Researcher: The target is a PAS domain S-box protein from Bacteroidota.

Target sequence: MIDLRESQRVKALLENSPENFEQIIEETSLAICVTNQHGNYSAVNENYLRLYGYERDEMIGASFLIVVPEDDQDRLQDLHDIFMKLKDEIMRNWEVKNKDGHTFTISADAGFSPDIMGQPHKVTFIWPDDESDQRRMRER

Starting minibinder sequence: MKEEIYYVFNVEDEVFVISREKFKELVLYLKISGEDEIKIRHNGKRLKIILDSDDDDDDRLFIEYEGKKYPLQAV

Backbone model:
């Protein structure tokens, strides 16, 4: 179960100091990604990389859909686009996939940031349901 | 600017107002997600937005907080 106090702590730091977003997202046990208006990764933290099995240069600039099962990709793109209009903090569970194609479930908390890199972004906080996936995030 | 319909709900001492456009986007989000409800956070409160929809185009949204439902009412 995702620690919403921790996600709120990080959201507050991002709001106060958006220019420091890269450092701020690393100082947590949560997996975090930052996607632009189109759903392309502007930043991810180390936990996110370990959870999904990608290198940073494979993710930055790519669509968040690379971690979404193929059958869900159109729907989740639509949901991302609506989120960017709503800007509400939304909490949901998702089925996702790692680089090897292994699917697993996560709890997600999402927030809107108007001014990371001077542009609107979605910041997503993730906690995997299975302890094995959680352990992988924490271990280098 | 055209006059707009707003939706209002009360939770404890707070009144929430949303535009008709935002109401429609919430309905659309829920329909596309395939779920009847989503969890949001507003002013420190964890709320559920609940869609009650049927085939006659009567889409209604409710807010659930601490076991009570509050309808979103047009004004």

All structures and binding effects discussed here are computed predictions, untested by experiment.

What happens when the binder takes I32E, S33Y, E35D and I40Y together?

Modeller: The variant heavily underperforms the starting design, our first reference, in silico, and has no reliable bound arrangement. In the reference, binder Ile32 and Ser33 on helix 1 meet target Arg75 and Leu79, loop residue Glu35 pairs with target Arg92, and Ile40 on strand 3 grazes the target's strand. A glutamate near target Asp78 may be repelled, but no single mutation can be blamed.

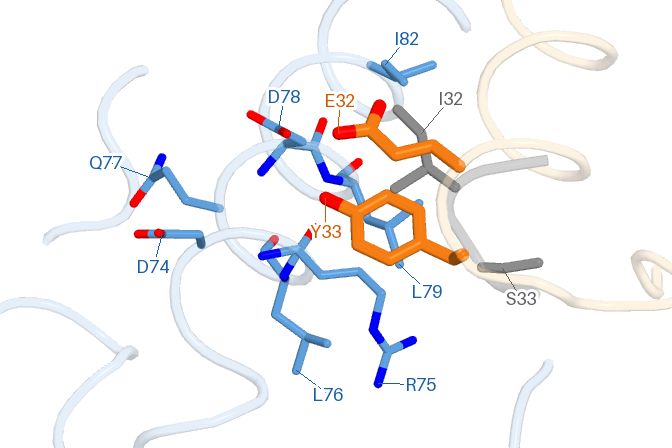
S33Y and I32E overlaid on the reference pose near target Arg75, Asp78 and Leu79, with old side chains gray, new ones orange and target residues blue. Throughout, dashed lines are the polar contacts of just the one model drawn; the description keeps to bonds found in a majority of the models.

Researcher: How about I32V, E35Q, K39R and R41K?

Modeller: These are predicted to destabilize the complex greatly. Binder Val32 keeps target Leu79 but loses Arg75 and Asp78, and neutral Gln35 reduces the salt bridge with target Arg92 to a hydrogen bond. On strand 3, positions 39 and 41 keep their backbone hydrogen bonds to target Met91 and Glu89, although packing against Met91 disappears. Several modest losses may add up.

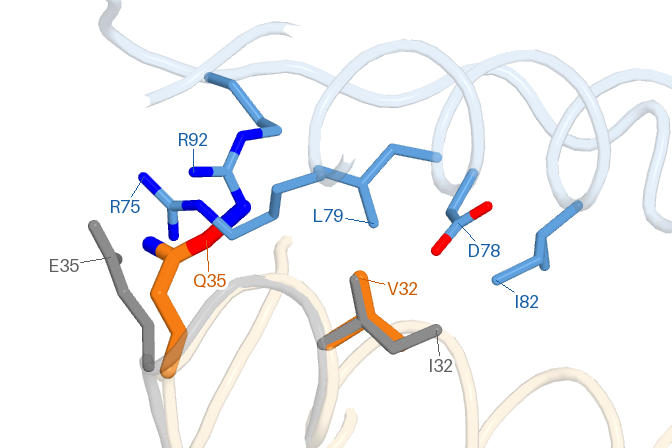
I32V and E35Q beside target Arg75, Asp78, Leu79 and Arg92.

Researcher: And K39L alone?

Modeller: It performs about level with the reference in silico and is not adopted. Like lysine, leucine lies against target Met91 and shares a backbone hydrogen bond with it, so the positive charge appears dispensable.

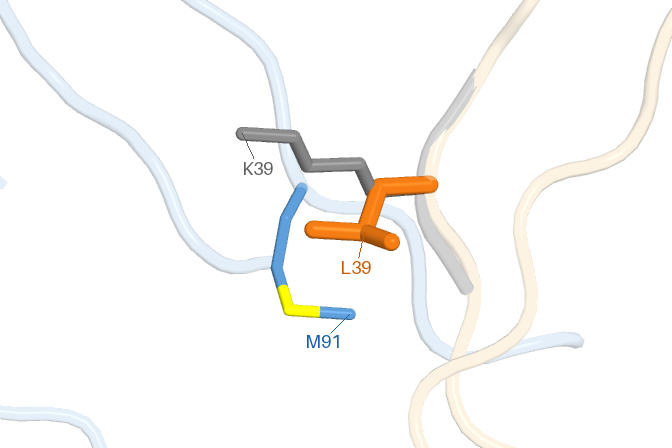
K39L next to target Met91.

Researcher: What do E25D, L26F, I32T and I40G do?

Modeller: They underperform by a wide margin in silico, leaving the binder's placement uncertain. Binder Glu25 and Leu26, on helix 1, normally rest against target Leu86. Reshaping that pair, making position 32 more polar and putting flexible glycine in strand 3 could each contribute.

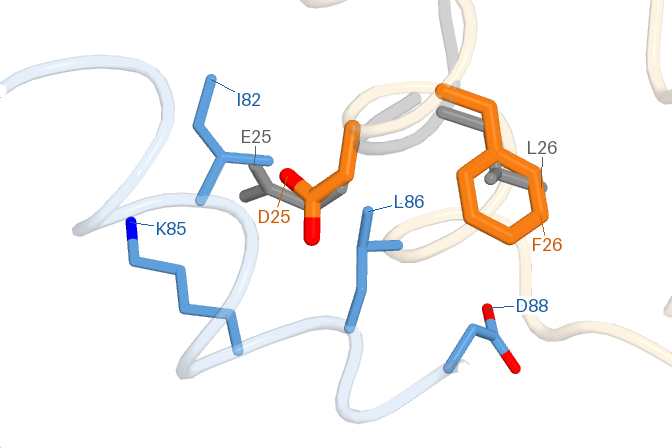
E25D and L26F superimposed on the reference pose near target Ile82, Lys85 and Leu86.

Researcher: What about Y29V, also on helix 1?

Modeller: This single mutation is predicted to destabilize the complex severely, and no dependable pose emerges. Binder Tyr29 spans Leu79, Ile82 and Leu86 on the target's helix and Ile90 and Arg92 on its strand. Valine is hydrophobic too, but probably much too short to fill the ring's place, and it is less suited to a helix.

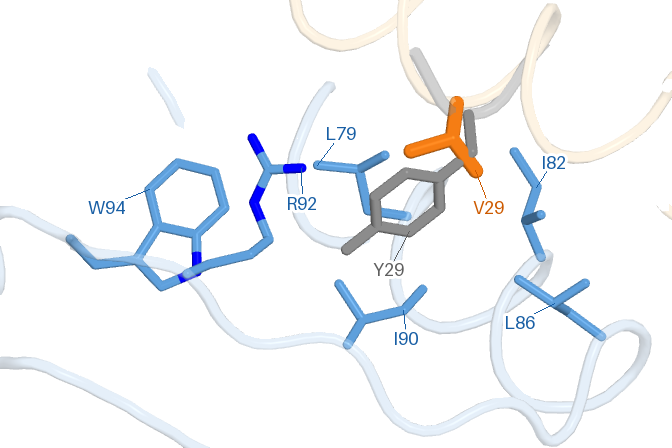
Y29V among target Leu79, Ile82, Leu86, Ile90 and Arg92.

Researcher: How does the combination K22R, L28F, S33K and R41N fare?

Modeller: In silico it underperforms badly, with no convincing docked structure. In the reference, binder Lys22 on helix 1 forms a salt bridge with target Asp88, Leu28 touches target Ile82, and Arg41 lies along target Gln8 and Glu89. Asparagine may lack that reach, and Lys33 may repel target Arg75, though these effects cannot be separated.

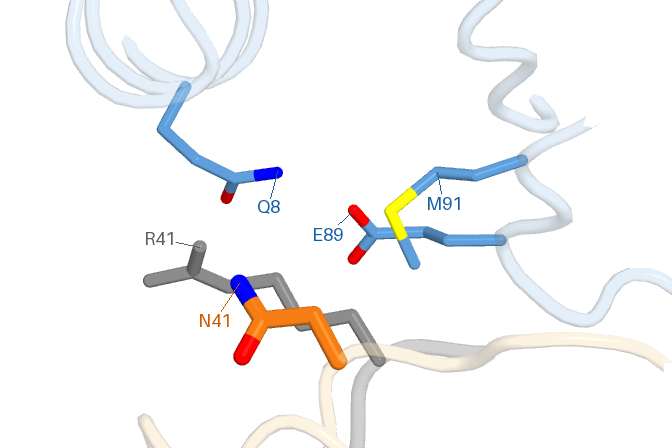
R41N placed on the reference pose beside target Gln8, Glu89 and Met91.

Researcher: And I32F by itself?

Modeller: It is predicted to destabilize the complex strongly. Binder Ile32 fits against target Arg75, Asp78 and Leu79, whereas the phenylalanine variant cannot be placed with confidence. Both side chains are hydrophobic, which suggests that size and shape matter here.

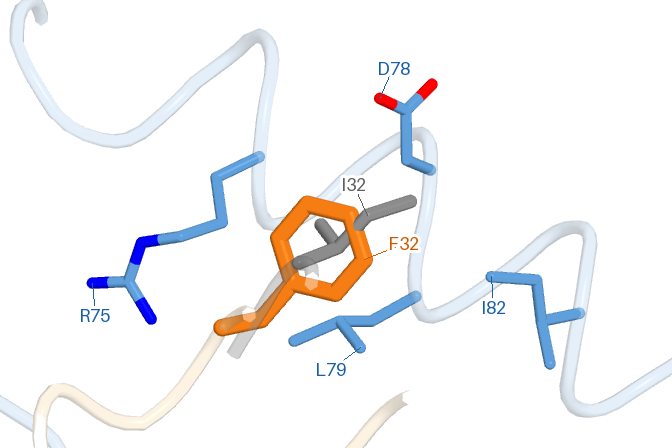
I32F facing target Arg75, Asp78, Leu79 and Ile82.

Researcher: What does S33A do?

Modeller: Predicted stability is essentially unchanged, so serine stays. Alanine preserves the contact with target Leu79 and the hydrogen bond to target Arg75, which uses the binder's backbone and needs no hydroxyl.

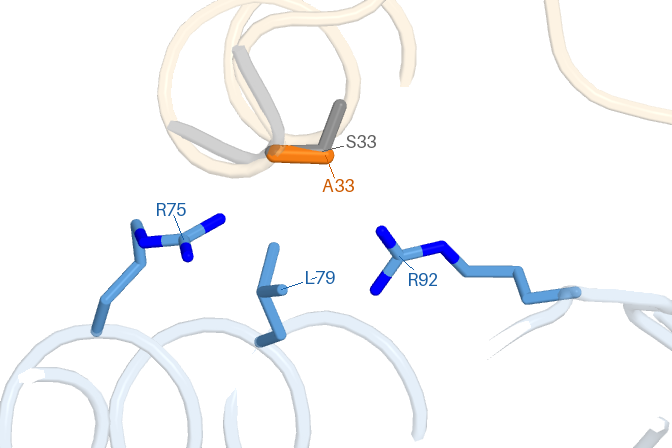
S33A with target Arg75, Leu79 and Arg92.

Researcher: What about H42I, on strand 3?

Modeller: It outperforms the reference in silico and is carried forward. Binder His42 has no persistent target contact, and isoleucine only brushes target Asp88. However, nearby binder Ile40 now settles against target Asp88 and Ile90. The benefit may be indirect, with the strand-favoring isoleucine helping to seat this segment.

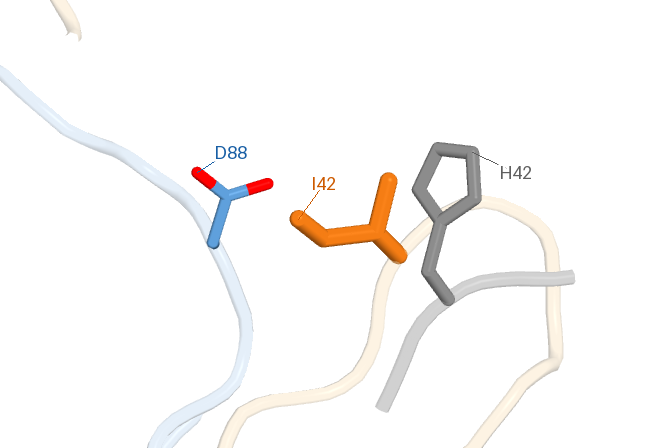
H42I near target Asp88.

Researcher: From that reference, how do L28I, E35N, K39Y and I42M compare?

Modeller: They underperform it sharply in silico. Binder Ile28 and Tyr39 preserve their positions' contacts, but Asn35 gives up the salt bridge to target Arg92 and Met42 has no lasting contact. The binder also loses Glu25's salt bridge to target Lys85, Tyr29's packing with target Arg92 and Ser33's with target Leu79. New salt bridges from binder Asp36 to target Arg75 and Arg92, and a hydrogen bond from Tyr29 to the latter, apparently do not compensate.

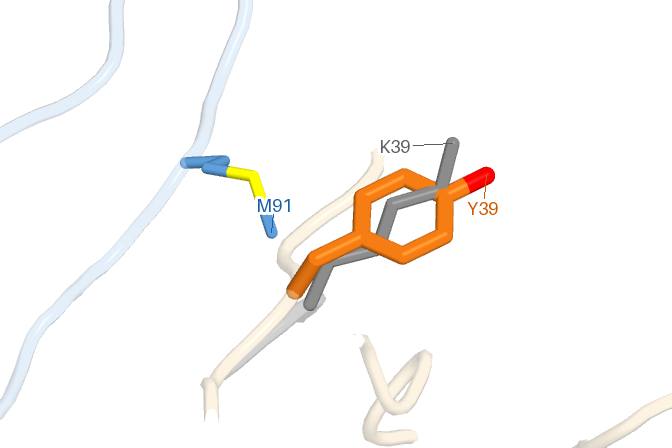
K39Y alongside target Met91.

Researcher: And I40K?

Modeller: Lysine here is predicted to destabilize the complex greatly. It keeps touching target Asp88 and adds a salt bridge to it, but loses the packing against target Ile90, while binder Arg41 loses its backbone hydrogen bond to target Glu89. Nonpolar contact and strand pairing seem worth more than the added charge pair.

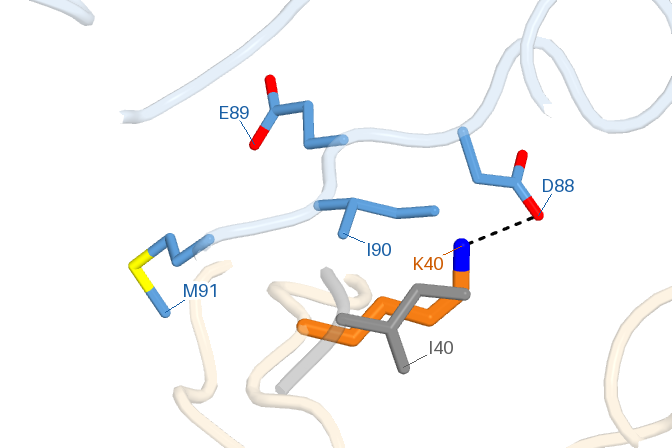
I40K beside target Asp88, Glu89, Ile90 and Met91.

Researcher: What follows from S33Q, I40R, R41V and R46A?

Modeller: The variant underperforms severely in silico and yields no trustworthy pose. Binder position 40 again becomes charged, and Val41 cannot make the reference's salt bridge with target Glu89. The mutations also enlarge Ser33 and trim Arg46, which touches target Leu4 from strand 4. Their individual shares are unknown.

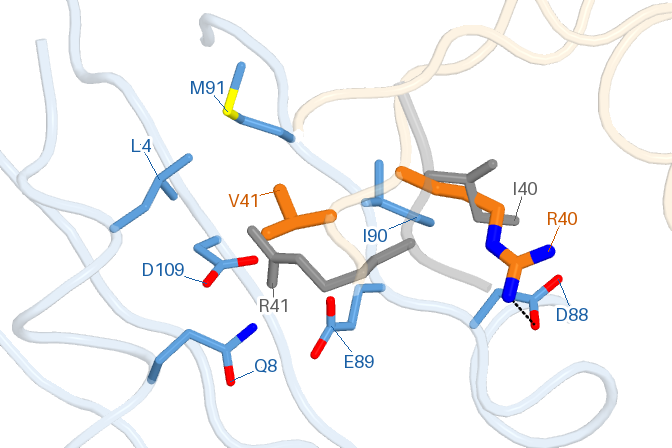
R41V and I40R with target Gln8, Asp88, Glu89 and Ile90.

Researcher: How about K22D, L26S, E35K and R41T?

Modeller: Together they are predicted to destabilize the complex heavily, leaving no well-defined binding mode. The charge reversals at binder positions 22 and 35 could turn attraction to target Asp88 and Arg92 into repulsion. The shorter Ser26 and Thr41 also offer less surface to target Leu86 and Glu89.

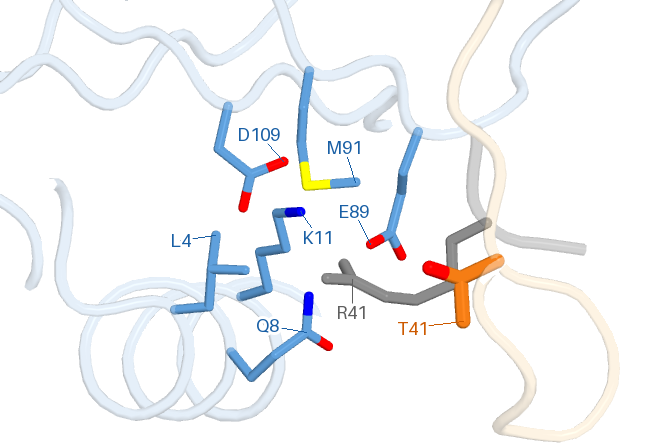
R41T mapped onto the reference pose near target Gln8, Glu89 and Met91.

Researcher: What about G34R, K39P, I40M and P71Q?

Modeller: This set is predicted to stabilize the complex and becomes the reference. Binder Arg34, in a loop, adds packing against target Arg75 despite their like charges. Pro39 retains both packing and the backbone hydrogen bond with target Met91, presumably through its carbonyl, and Met40 still covers target Asp88 and Ile90. Binder Ile38 gains packing with target Arg92 as Tyr29 loses it, and Ile42 now rests on target Asp88. Position 71, on strand 6, has no sustained contact either way. The credit belongs to the group.

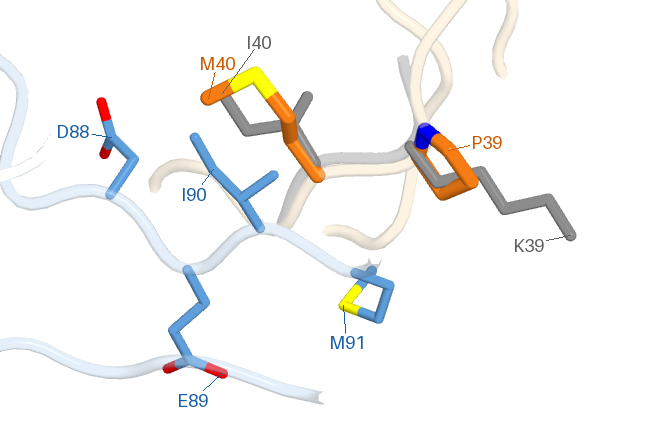
I40M and K39P along target Asp88, Glu89, Ile90 and Met91.

Researcher: On that background, what does I32D do?

Modeller: It greatly underperforms in silico, with no credible bound geometry. Aspartate removes the hydrophobic side chain that meets target Leu79 and would put a negative charge near target Asp78, probably outweighing any attraction to target Arg75.

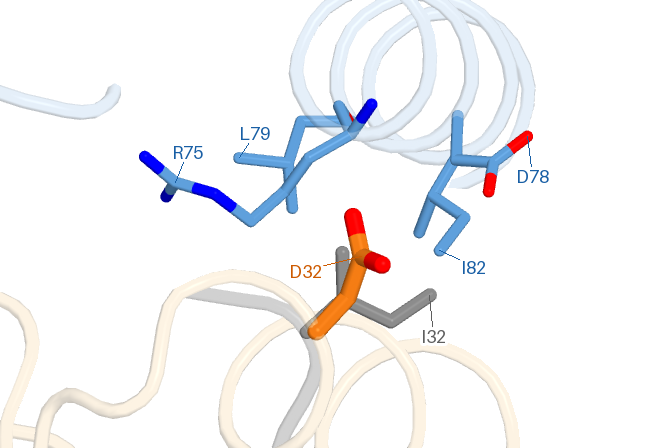
I32D overlaid on the reference pose by target Arg75, Asp78 and Leu79.

Researcher: And I32V, P39L, M40I and I42L?

Modeller: That variant underperforms the reference in silico. Binder Val32 keeps target Leu79 and picks up Ile82, but loses Arg75 and Asp78. Leu39 maintains the contacts with target Met91, while Ile40 and Leu42 only skim the target. Packing of binder Lys22 with target Leu86 and binder Ile38 with target Arg92 disappears, as does Glu25's salt bridge to target Lys85, suggesting a generally looser fit.

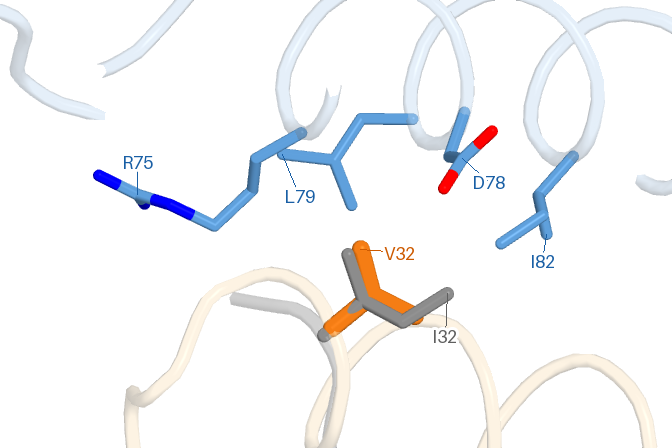
I32V amid target Arg75, Asp78, Leu79 and Ile82.

Researcher: What does R46L change?

Modeller: It makes no appreciable difference in silico, and arginine is retained. The strand 4 side chain exchanges contact with target Leu4 for contact with target Met91, apparently an even trade.

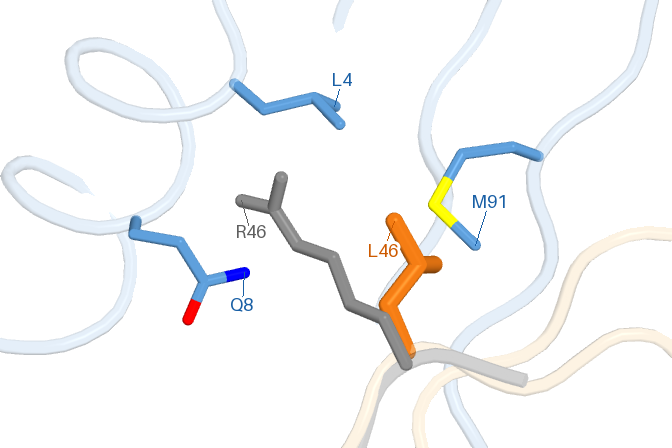
R46L near target Leu4, Gln8 and Met91.

Researcher: Which design is best overall?

Modeller: The one carrying G34R, K39P, I40M, H42I and P71Q. It outperforms the starting design in silico, and its interface is predicted with confidence.

Final sequence: MKEEIYYVFNVEDEVFVISREKFKELVLYLKISREDEIPMRINGKRLKIILDSDDDDDDRLFIEYEGKKYQLQAV

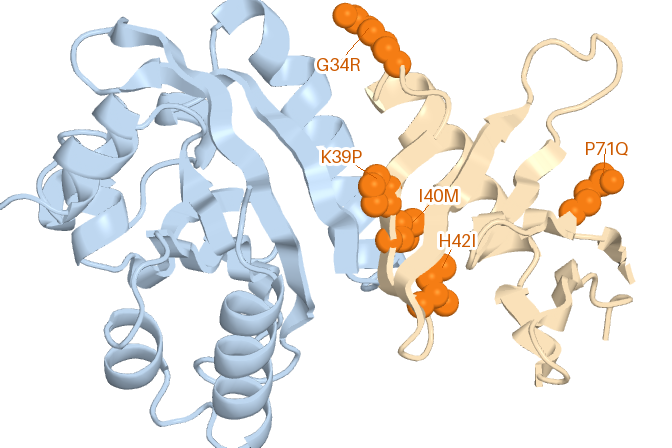
The whole final complex, with the target pale blue, the binder pale orange and side chains that differ from the start as orange spheres.

Researcher: So what does this target want from a binder?

Modeller: The predictions favor a helix covering the hydrophobic patch of target Leu79, Ile82 and Leu86. Binder position 29 suits a large side chain like tyrosine, and position 32 suits isoleucine, with Leu26 and Leu28 extending the coverage. At the edge, binder Lys22 and Glu25 complement target Asp88 and Lys85, while a small serine or alanine serves at position 33.

They also favor a strand whose backbone pairs with target Glu89 and Met91, with a nonpolar side chain at binder position 40 reaching target Ile90, and isoleucine at 42. Binder Arg41 is retained, although no variant isolates its role, and positions 39 and 46 appear more permissive. The clearest things to avoid, by these predictions, are shrinking Tyr29 to valine, putting phenylalanine or aspartate at 32, and gaining a salt bridge at 40 at the expense of packing and strand pairing.